Researcher: The surface this nanobody covers on human N-alpha-acetyltransferase 40 combines a cysteine-rich loop, aromatic side chains and scattered acidic residues.

The target is: GRKSSKAKEKKQKRLEERAAMDAVCAKVDAANRLGDPLEAFPVFKKYDRNGLNVSIECKRVSGLEPATVDWAFDLTKTNMQTMYEQSEWGWKDREKREEMTDDRAWYLIAWENSSVPVAFSHFRFDVECGDEVLYCYEVQLESKVRRKGLGKFLIQILQLMANSTQMKKVMLTVFKHNHGAYQFFREALQFEIDDSSPSMSGCCGEDCSYEILSRRTKFGDSHHSHAGGHCGGCCH

The starting nanobody is: QLQLVESGGGLVQAGGSMRLSCAASGTSNIFFMGWHRQAPGKQRELVAKIIGDSITYDDSVKGRFTISRDNTKNTVYLQMNSLKVEDTAVYYCAAISPGYRRRPYWGQGTQVTVSS

A model of the two together, with the target as the first chain:
């Protein structure tokens, strides 16, 4: 026979690709089945610096009181509505609320004196461009707790959780005109421009309003595949 | 999962016309769509884009190319008139899906060859 080594090679390659994808999905599914991703890290459930006394919990959105979800939405709207309106994205209450209450949403909630919510992060464990990632959708702080290291601490927790769940990186999307946030991630937290960002491919030309940023874990330090061209069609 | 499929490329004589199409499937309500091209030995460059109601063209194609969109089909078109040999390139469709992540997606490209 002419069941050539080429046909066998092709079949073997397809099986290997499927197995690799299954492994990625399995890591993401395992992370999403955790009860409390911070259970093993109790020292990160308290932030007692710079005049703050903050406790931090991690829960799926389904585990949050409706009043806490309403607070998180209201804080996001207060802090971000103008930024969205200054972009081609626009602000729509219903769409943002649906995003924030999606079944896949995880939350870090920071409670001042164990009673008053003062900051949160919305994040997800997911597949992005074929990679298992932690995607940060929001980091929002009440004005009274800003610039006291709490924002940095929350992102450090995201990095910790990404590492402990074997995600390859922490990712986020940020408006370029949100100069404070952009400098915070790029300079203070050393996030890189991700290969999937429109600035890397030139998708929008020079006037794209945002960047996609990322910071790798030790699981993401394997050799980078080529920049730009291969990110399409990688999501499950 | 978002997929982009280009069609309409081929061979055309200089001075002729050609229409490219790019259909997006796997999602709806795409707010950005555009066309890029890559000529042999050159970097890929933006040709035309639509963001919301705003349309932008590269200077080299202004007046000759028209981008349009059918919102009901998630399809963008590039009408190319008065074609020149220097328009020869692989033409790529690009889109940005809705949602927070705003990841760009690219098609596989369609060849346009303009002969003298």
């Amino acid at each position: 026979g002419r069941k050539s080594s080429k046909a066998k090679e092709k079949k073997q390659k397809r099986l290997e690709e499927r197995a690799a994808m299954d492994a990625v999905c399995a890591k993401v599914d395992a992370a999403n089945r955790l009860g409390d991703p911070l259970e093993a890290f109790p020292v990160f459930k308290k932030y007692d610096r710079n005049g703050l006394n903050v406790s931090i919990e991690c829960k799926r959105v389904s585990g949050l009181e409706p009043a806490t979800v309403d607070w998180a939405f209201d804080l996001t709207k207060t802090n971000m509505q103008t930024m969205y309106e200054q972009s081609e994205w626009g602000w729509k209450d219903r769409e943002k609320r649906e995003e924030m209450t999606d079944d896949r949403a995880w939350y870090l909630i920071a409670w001042e004196n164990s009673s008053v919510p003062v900051a949160f992060s919305h994040f997800r464990f997911d597949v992005e461009c074929g990679d298992e990632v932690l995607y940060c959708y929001e980091v929002q702080l009440e004005s009274k707790v800003r610039r006291k290291g709490l924002g940095k601490f929350l992102i450090q927790i995201l990095q910790l959780m990404a590492n402990s769940t074997q995600m390859k990186k922490v990712m986020l999307t940020v408006f370029k005109h949100n100069h404070g946030a952009y400098q915070f991630f790029r300079e203070a937290l050393q996030f890189e421009i991700d290969d999937s960002s429109p600035s890397m491919s030139g998708c929008c030309g020079e006037d794209c309003s945002y960047e996609i940023l990322s910071r790798r874990t030790k699981f993401g330090d394997s050799h980078h595949s080529h920049a730009g061209g291969h990110c399409g069609g990688c999501c499950h | 999962q978002l997929q982009l499929v280009e069609s309409g490329g081929g061979l055309v004589q200089a001075g002729g016309s050609m229409r490219l199409s790019c259909a997006a499937s796997g999602t709806s309500n795409i707010f950005f769509m555009g066309w890029h091209r890559q000529a042999p030995g050159k970097q890929r460059e933006l040709v035309a884009k639509i963001i919301g109601d705003s349309i932008t063209y590269d200077d080299s194609v202004k007046g000759r190319f028209t981008i349009s969109r059918d919102n009901t089909k998630n399809t963008v078109y590039l009408q190319m008139n008065s074609l020149k040999v220097e328009d020869t390139a692989v033409y790529y469709c690009a889109a940005i899906s809705p949602g927070y992540r705003r990841r760009p997606y690219w098609g596989q490209g369609t060849q346009v060859t303009v002969s003298s």

Modeller: All structures and outcomes here come from computation, not measurement. Numbering runs sequentially along each chain, without an antibody scheme, and mutations are always in the nanobody.

Researcher: What do F31S, F32L and M33W do together? F31 rests on target E88, F32 on target C203 and C204, and M33 has no steady partner.

Modeller: Predicted binding is about unchanged, so the start remains the working design. The pose shifts: S31 touches target E88 and W89, L32 keeps only target C204, and W33 stays unengaged. New hydrogen bonds from binder N29 may offset losses elsewhere.

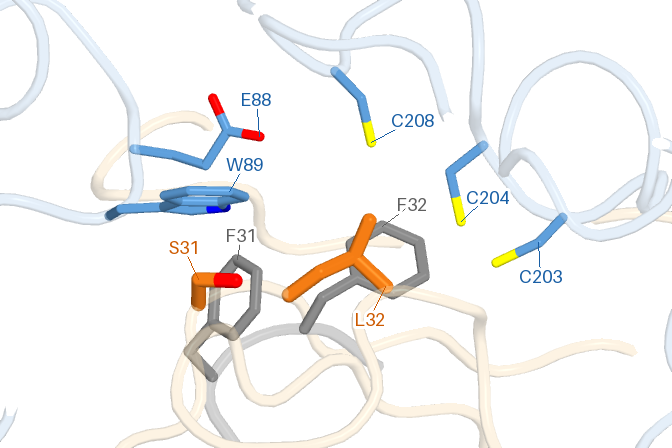
F32L and F31S near target E88, W89, C203 and C204, with old side chains gray, new ones orange and target residues blue. These views use one predicted model apiece and draw its polar contacts as dashes; only those that persist from model to model count as bonds in the text.

Researcher: And N29S, F31G and G99S? Of these, only F31 has a steady contact, with target E88.

Modeller: This candidate comes out behind in the prediction. S29 and G31 find no partner, and S99 grazes target E95. Binder I51 also leaves target E88, so lost packing there may contribute.

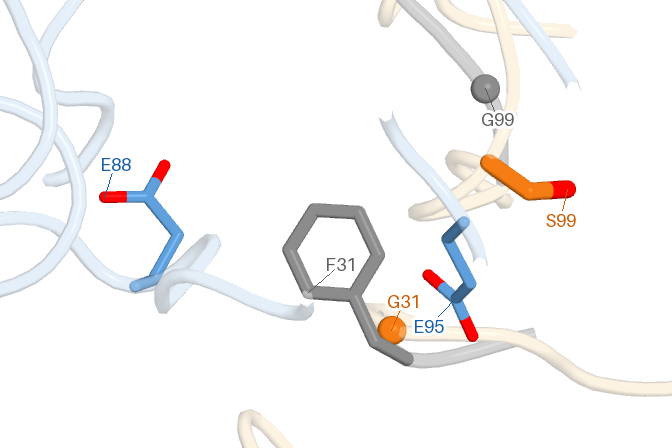
F31G and G99S with target E88 and E95.

Researcher: What about I96W, Y100M and R101F in CDR3? I96 touches target C203, Y100 and R101 lie against target Y135 and Y137, and R101 pairs with target D126 and E128.

Modeller: The modelled interaction gets far weaker. No reliable pose emerges, so contacts cannot show which mutation is responsible.

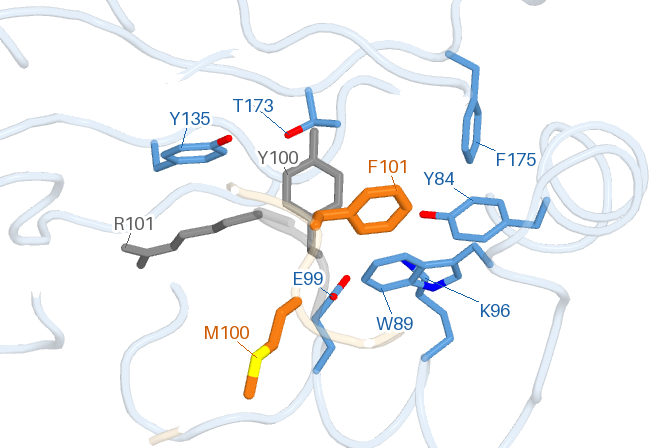
R101F and Y100M with target W89, E99, Y135 and T173.

Researcher: R102 lies against target W89 and Y210, and its backbone hydrogen-bonds to the latter. What does R102G do?

Modeller: It is predicted to improve binding and joins the working design. The backbone bond survives and binder N29 gains target E95, although binder Y100 loses its contacts. Glycine may let the loop settle more easily beside the aromatic rings.

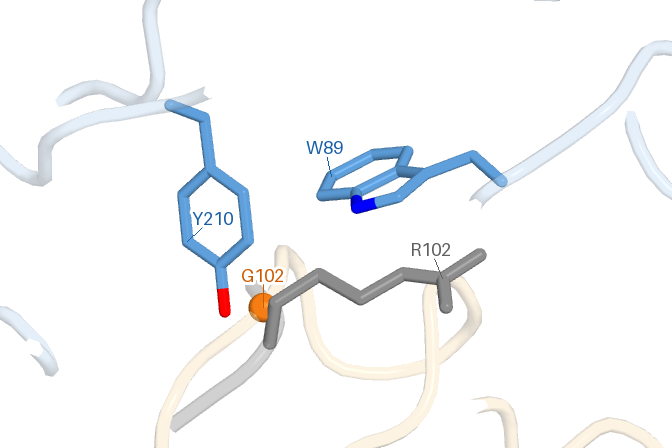
R102G with target W89 and Y210.

Researcher: How about N29S, G99S and Y100S? N29 now hydrogen-bonds to target E95, while the others lack steady partners.

Modeller: The prediction stays about level, and the mutations are not kept. S29 still bonds to target E95, S99 brushes target E99 and Y137, and S100 remains unengaged. The binder's Y100 ring appears dispensable here.

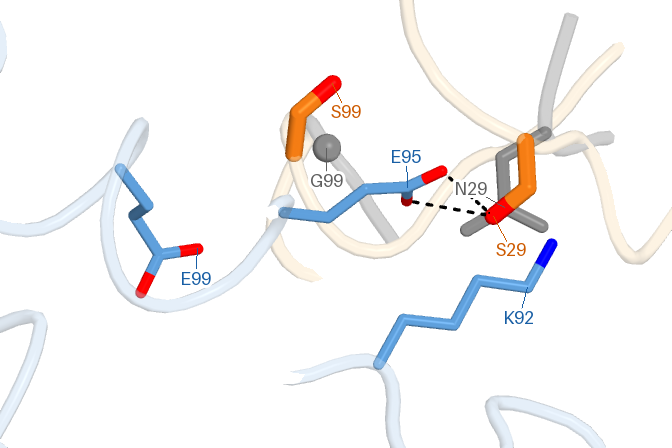
N29S and G99S with target K92, E95 and E99.

Researcher: Suppose N29S and G99S come with R101G instead. R101 now lies against target W89, Y135 and Y137 and forms a salt bridge with target E99.

Modeller: The predicted effect is strongly negative. S29 keeps target E95 and S99 bonds to target Y137, but G101 offers only backbone hydrogen bonds. Since the previous candidate tolerates both serines, losing arginine's packing and charge is the likely cause.

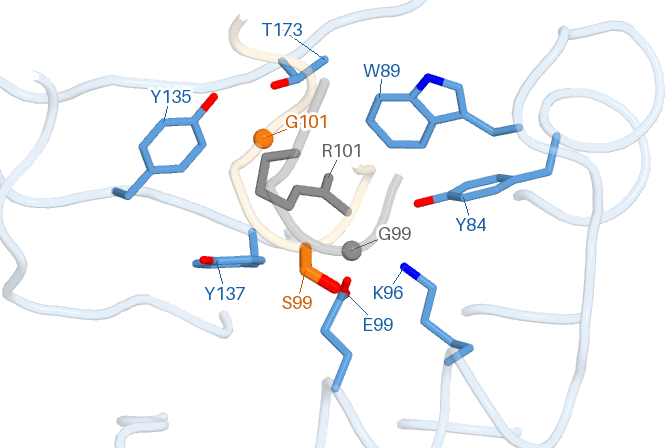
R101G and G99S with target W89, E99, Y135 and Y137.

Researcher: And F32Y alone, where the CDR1 ring covers target C203 and C204?

Modeller: It makes little predicted difference, so F32 stays. Tyrosine covers the same cysteines, and its hydroxyl apparently adds little.

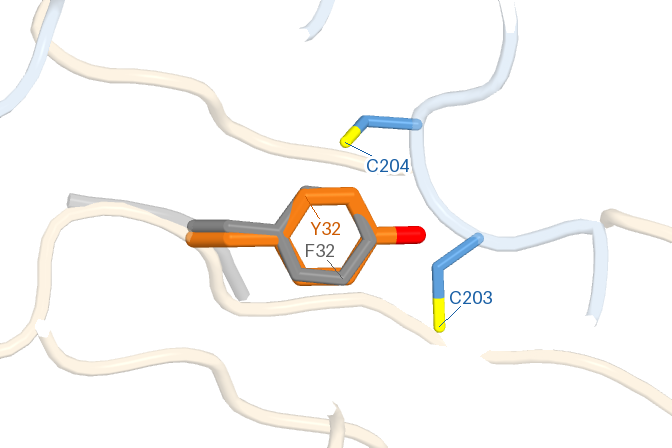
F32Y with target C203 and C204.

Researcher: S54 in CDR2 has no steady target contact. What happens with S54R?

Modeller: The candidate roughly ties in the prediction and is set aside. R54 forms a salt bridge with target D207, perhaps gaining no more than it costs to strip water from both charges.

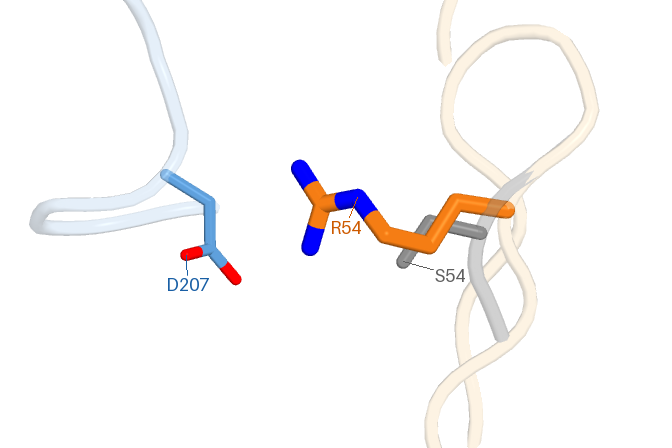
S54R with target D207.

Researcher: What if F32Y and S54R are combined with G99L? F32 covers the target cysteines, while S54 and G99 are unengaged.

Modeller: This comes out ahead in the prediction and becomes the working design. Y32 keeps the cysteines, R54 has no steady partner, and L99 leans on target E95. The other mutations are neutral singly, which suggests leucine helps, but it may depend on the combination.

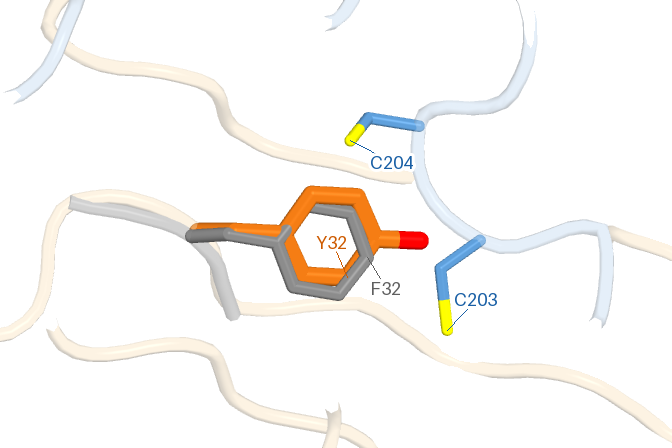
F32Y in the combined candidate, with target C203 and C204.

Researcher: Y32 sits on target C203 and C204. How does Y32W fare?

Modeller: It is predicted to impair binding severely. W32 keeps target C204 and hydrogen-bonds to target D207, but the pose shifts and binder F31 loses target W89 and Y210. The larger ring probably does not fit the existing arrangement.

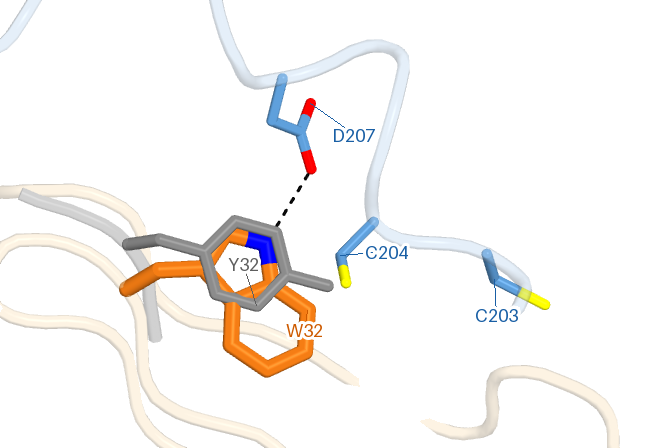
Y32W with target C203, C204 and D207.

Researcher: Consider N29D, I96M and P98L. The old residues contact target E95, P198 and W89, respectively.

Modeller: That candidate falls far behind in the prediction. M96 reaches more of the target's cysteine loop, and L98 keeps target W89. D29 pairs with target K92 but puts negative charge beside target E95. Repulsion or the loss of proline's rigidity could be responsible, though the effects cannot be separated.

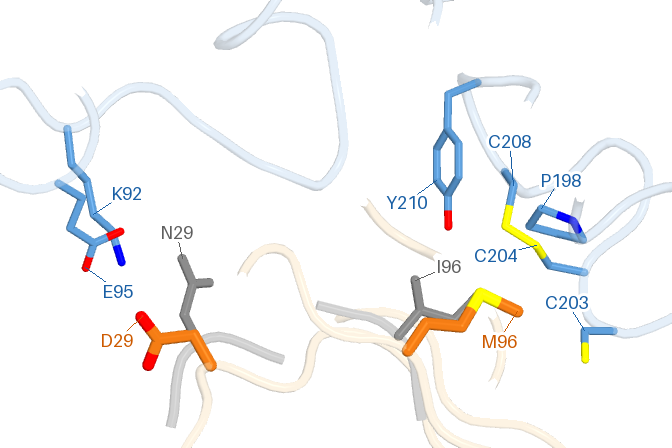
I96M and N29D with target K92, E95, P198 and C203.

Researcher: What of Y32F, T56S and L99S? Y32 covers target C203 and C204, T56 has no steady partner, and L99 touches target E95.

Modeller: The modelled interaction gets slightly stronger, making this the working design. F32 keeps both cysteines, and neither serine engages the target. Binder H36 regains a hydrogen bond to the backbone of target C203, and binder I96 touches that cysteine again, which may explain the small gain.

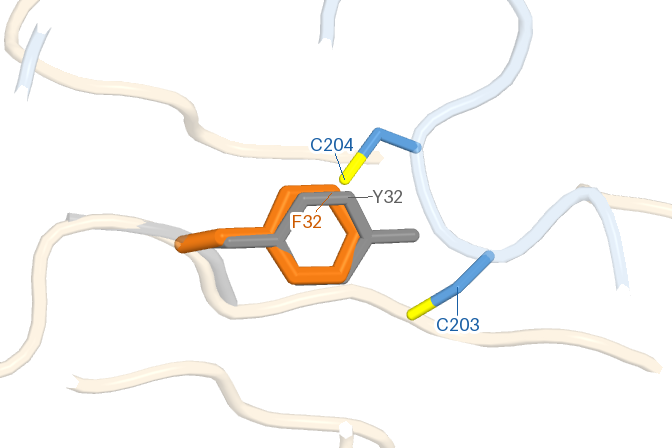
Y32F with target C203 and C204.

Researcher: And N29R, R101H and R103V? N29 bonds to target E95, while R101 and R103 form salt bridges with target E99 and E128, respectively.

Modeller: The predicted effect is probably negative, so the working design stands. R29 pairs with target E95, H101 keeps target Y135 and Y137, and V103 meets target S196, I212 and C231. Losing both CDR3 salt bridges may outweigh these contacts.

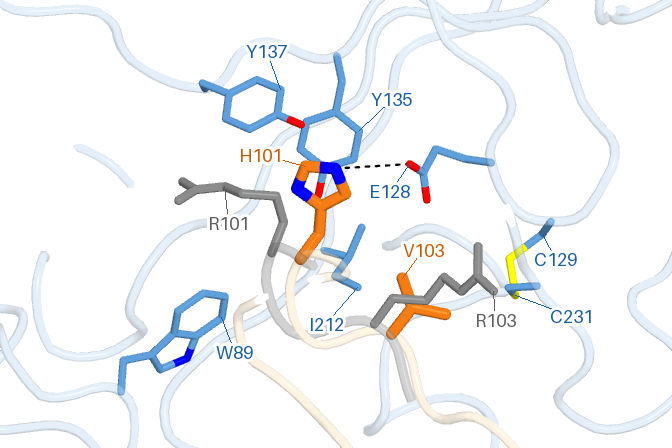
R101H and R103V with target E128, Y135, Y137 and I212.

Researcher: What about K49W, R101I and G102W? K49 engages target D207 and C204, R101 holds target E99, Y135 and Y137, and the G102 backbone bonds to target Y210.

Modeller: Predicted binding is much weaker. W49 hydrogen-bonds to target D207, I101 keeps the tyrosines, and W102 lies on target W89 and Y210. Salt bridges disappear, however, and binder F31 loses those same two rings. Lost charge pairing and crowding are both plausible causes.

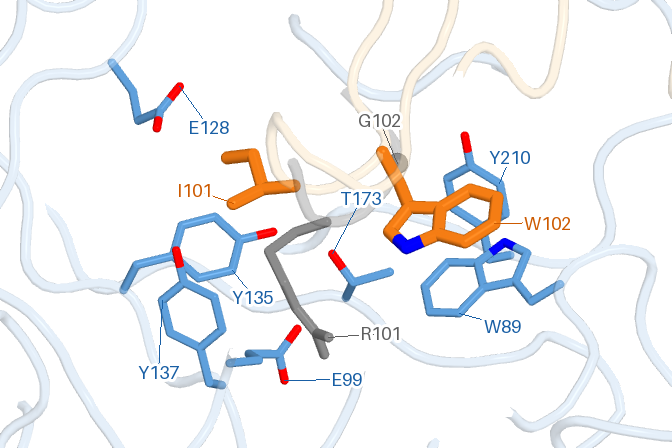
R101I and G102W with target W89, E99, Y135, Y137 and Y210.

Researcher: Which candidate ranks highest overall?

Modeller: The one carrying S54R, T56S, G99S and R102G. It comes out far ahead of the start in the prediction, with a confidently modelled interface in which binder R54 pairs with target E88.

Its sequence is: QLQLVESGGGLVQAGGSMRLSCAASGTSNIFFMGWHRQAPGKQRELVAKIIGDRISYDDSVKGRFTISRDNTKNTVYLQMNSLKVEDTAVYYCAAISPSYRGRPYWGQGTQVTVSS

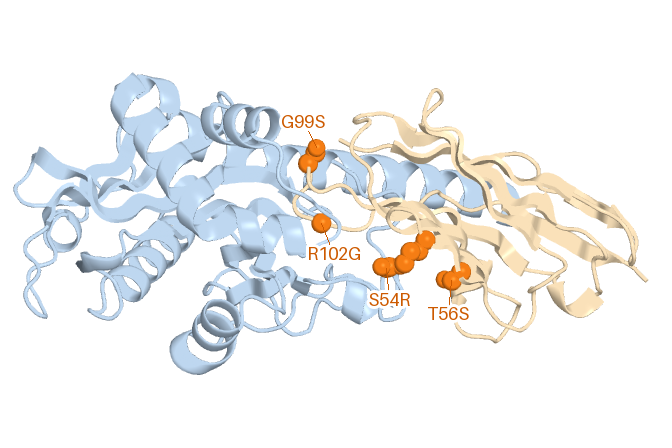
The whole final complex, with the target pale blue, the binder pale orange and side chains that differ from the start as orange spheres.

Researcher: So what does this target want from a binder?

Modeller: The predictions favor a mostly hydrophobic cover for target C203 and C204, built from binder F32, H36, I96, P104 and W106, with tyrosine also acceptable at binder position 32. They favor positive side chains facing the acids: binder K49, R103 and especially R101, which joins a salt bridge to packing on the target's tyrosines. Glycine suits binder position 102, where the backbone makes the bond, and a neutral hydrogen-bonding residue suits position 29.

They disfavor tryptophan at binder position 32 and, judging from combined mutations, replacing R101, placing an acid beside target E95, or adding bulk that displaces binder F31 from target W89 and Y210.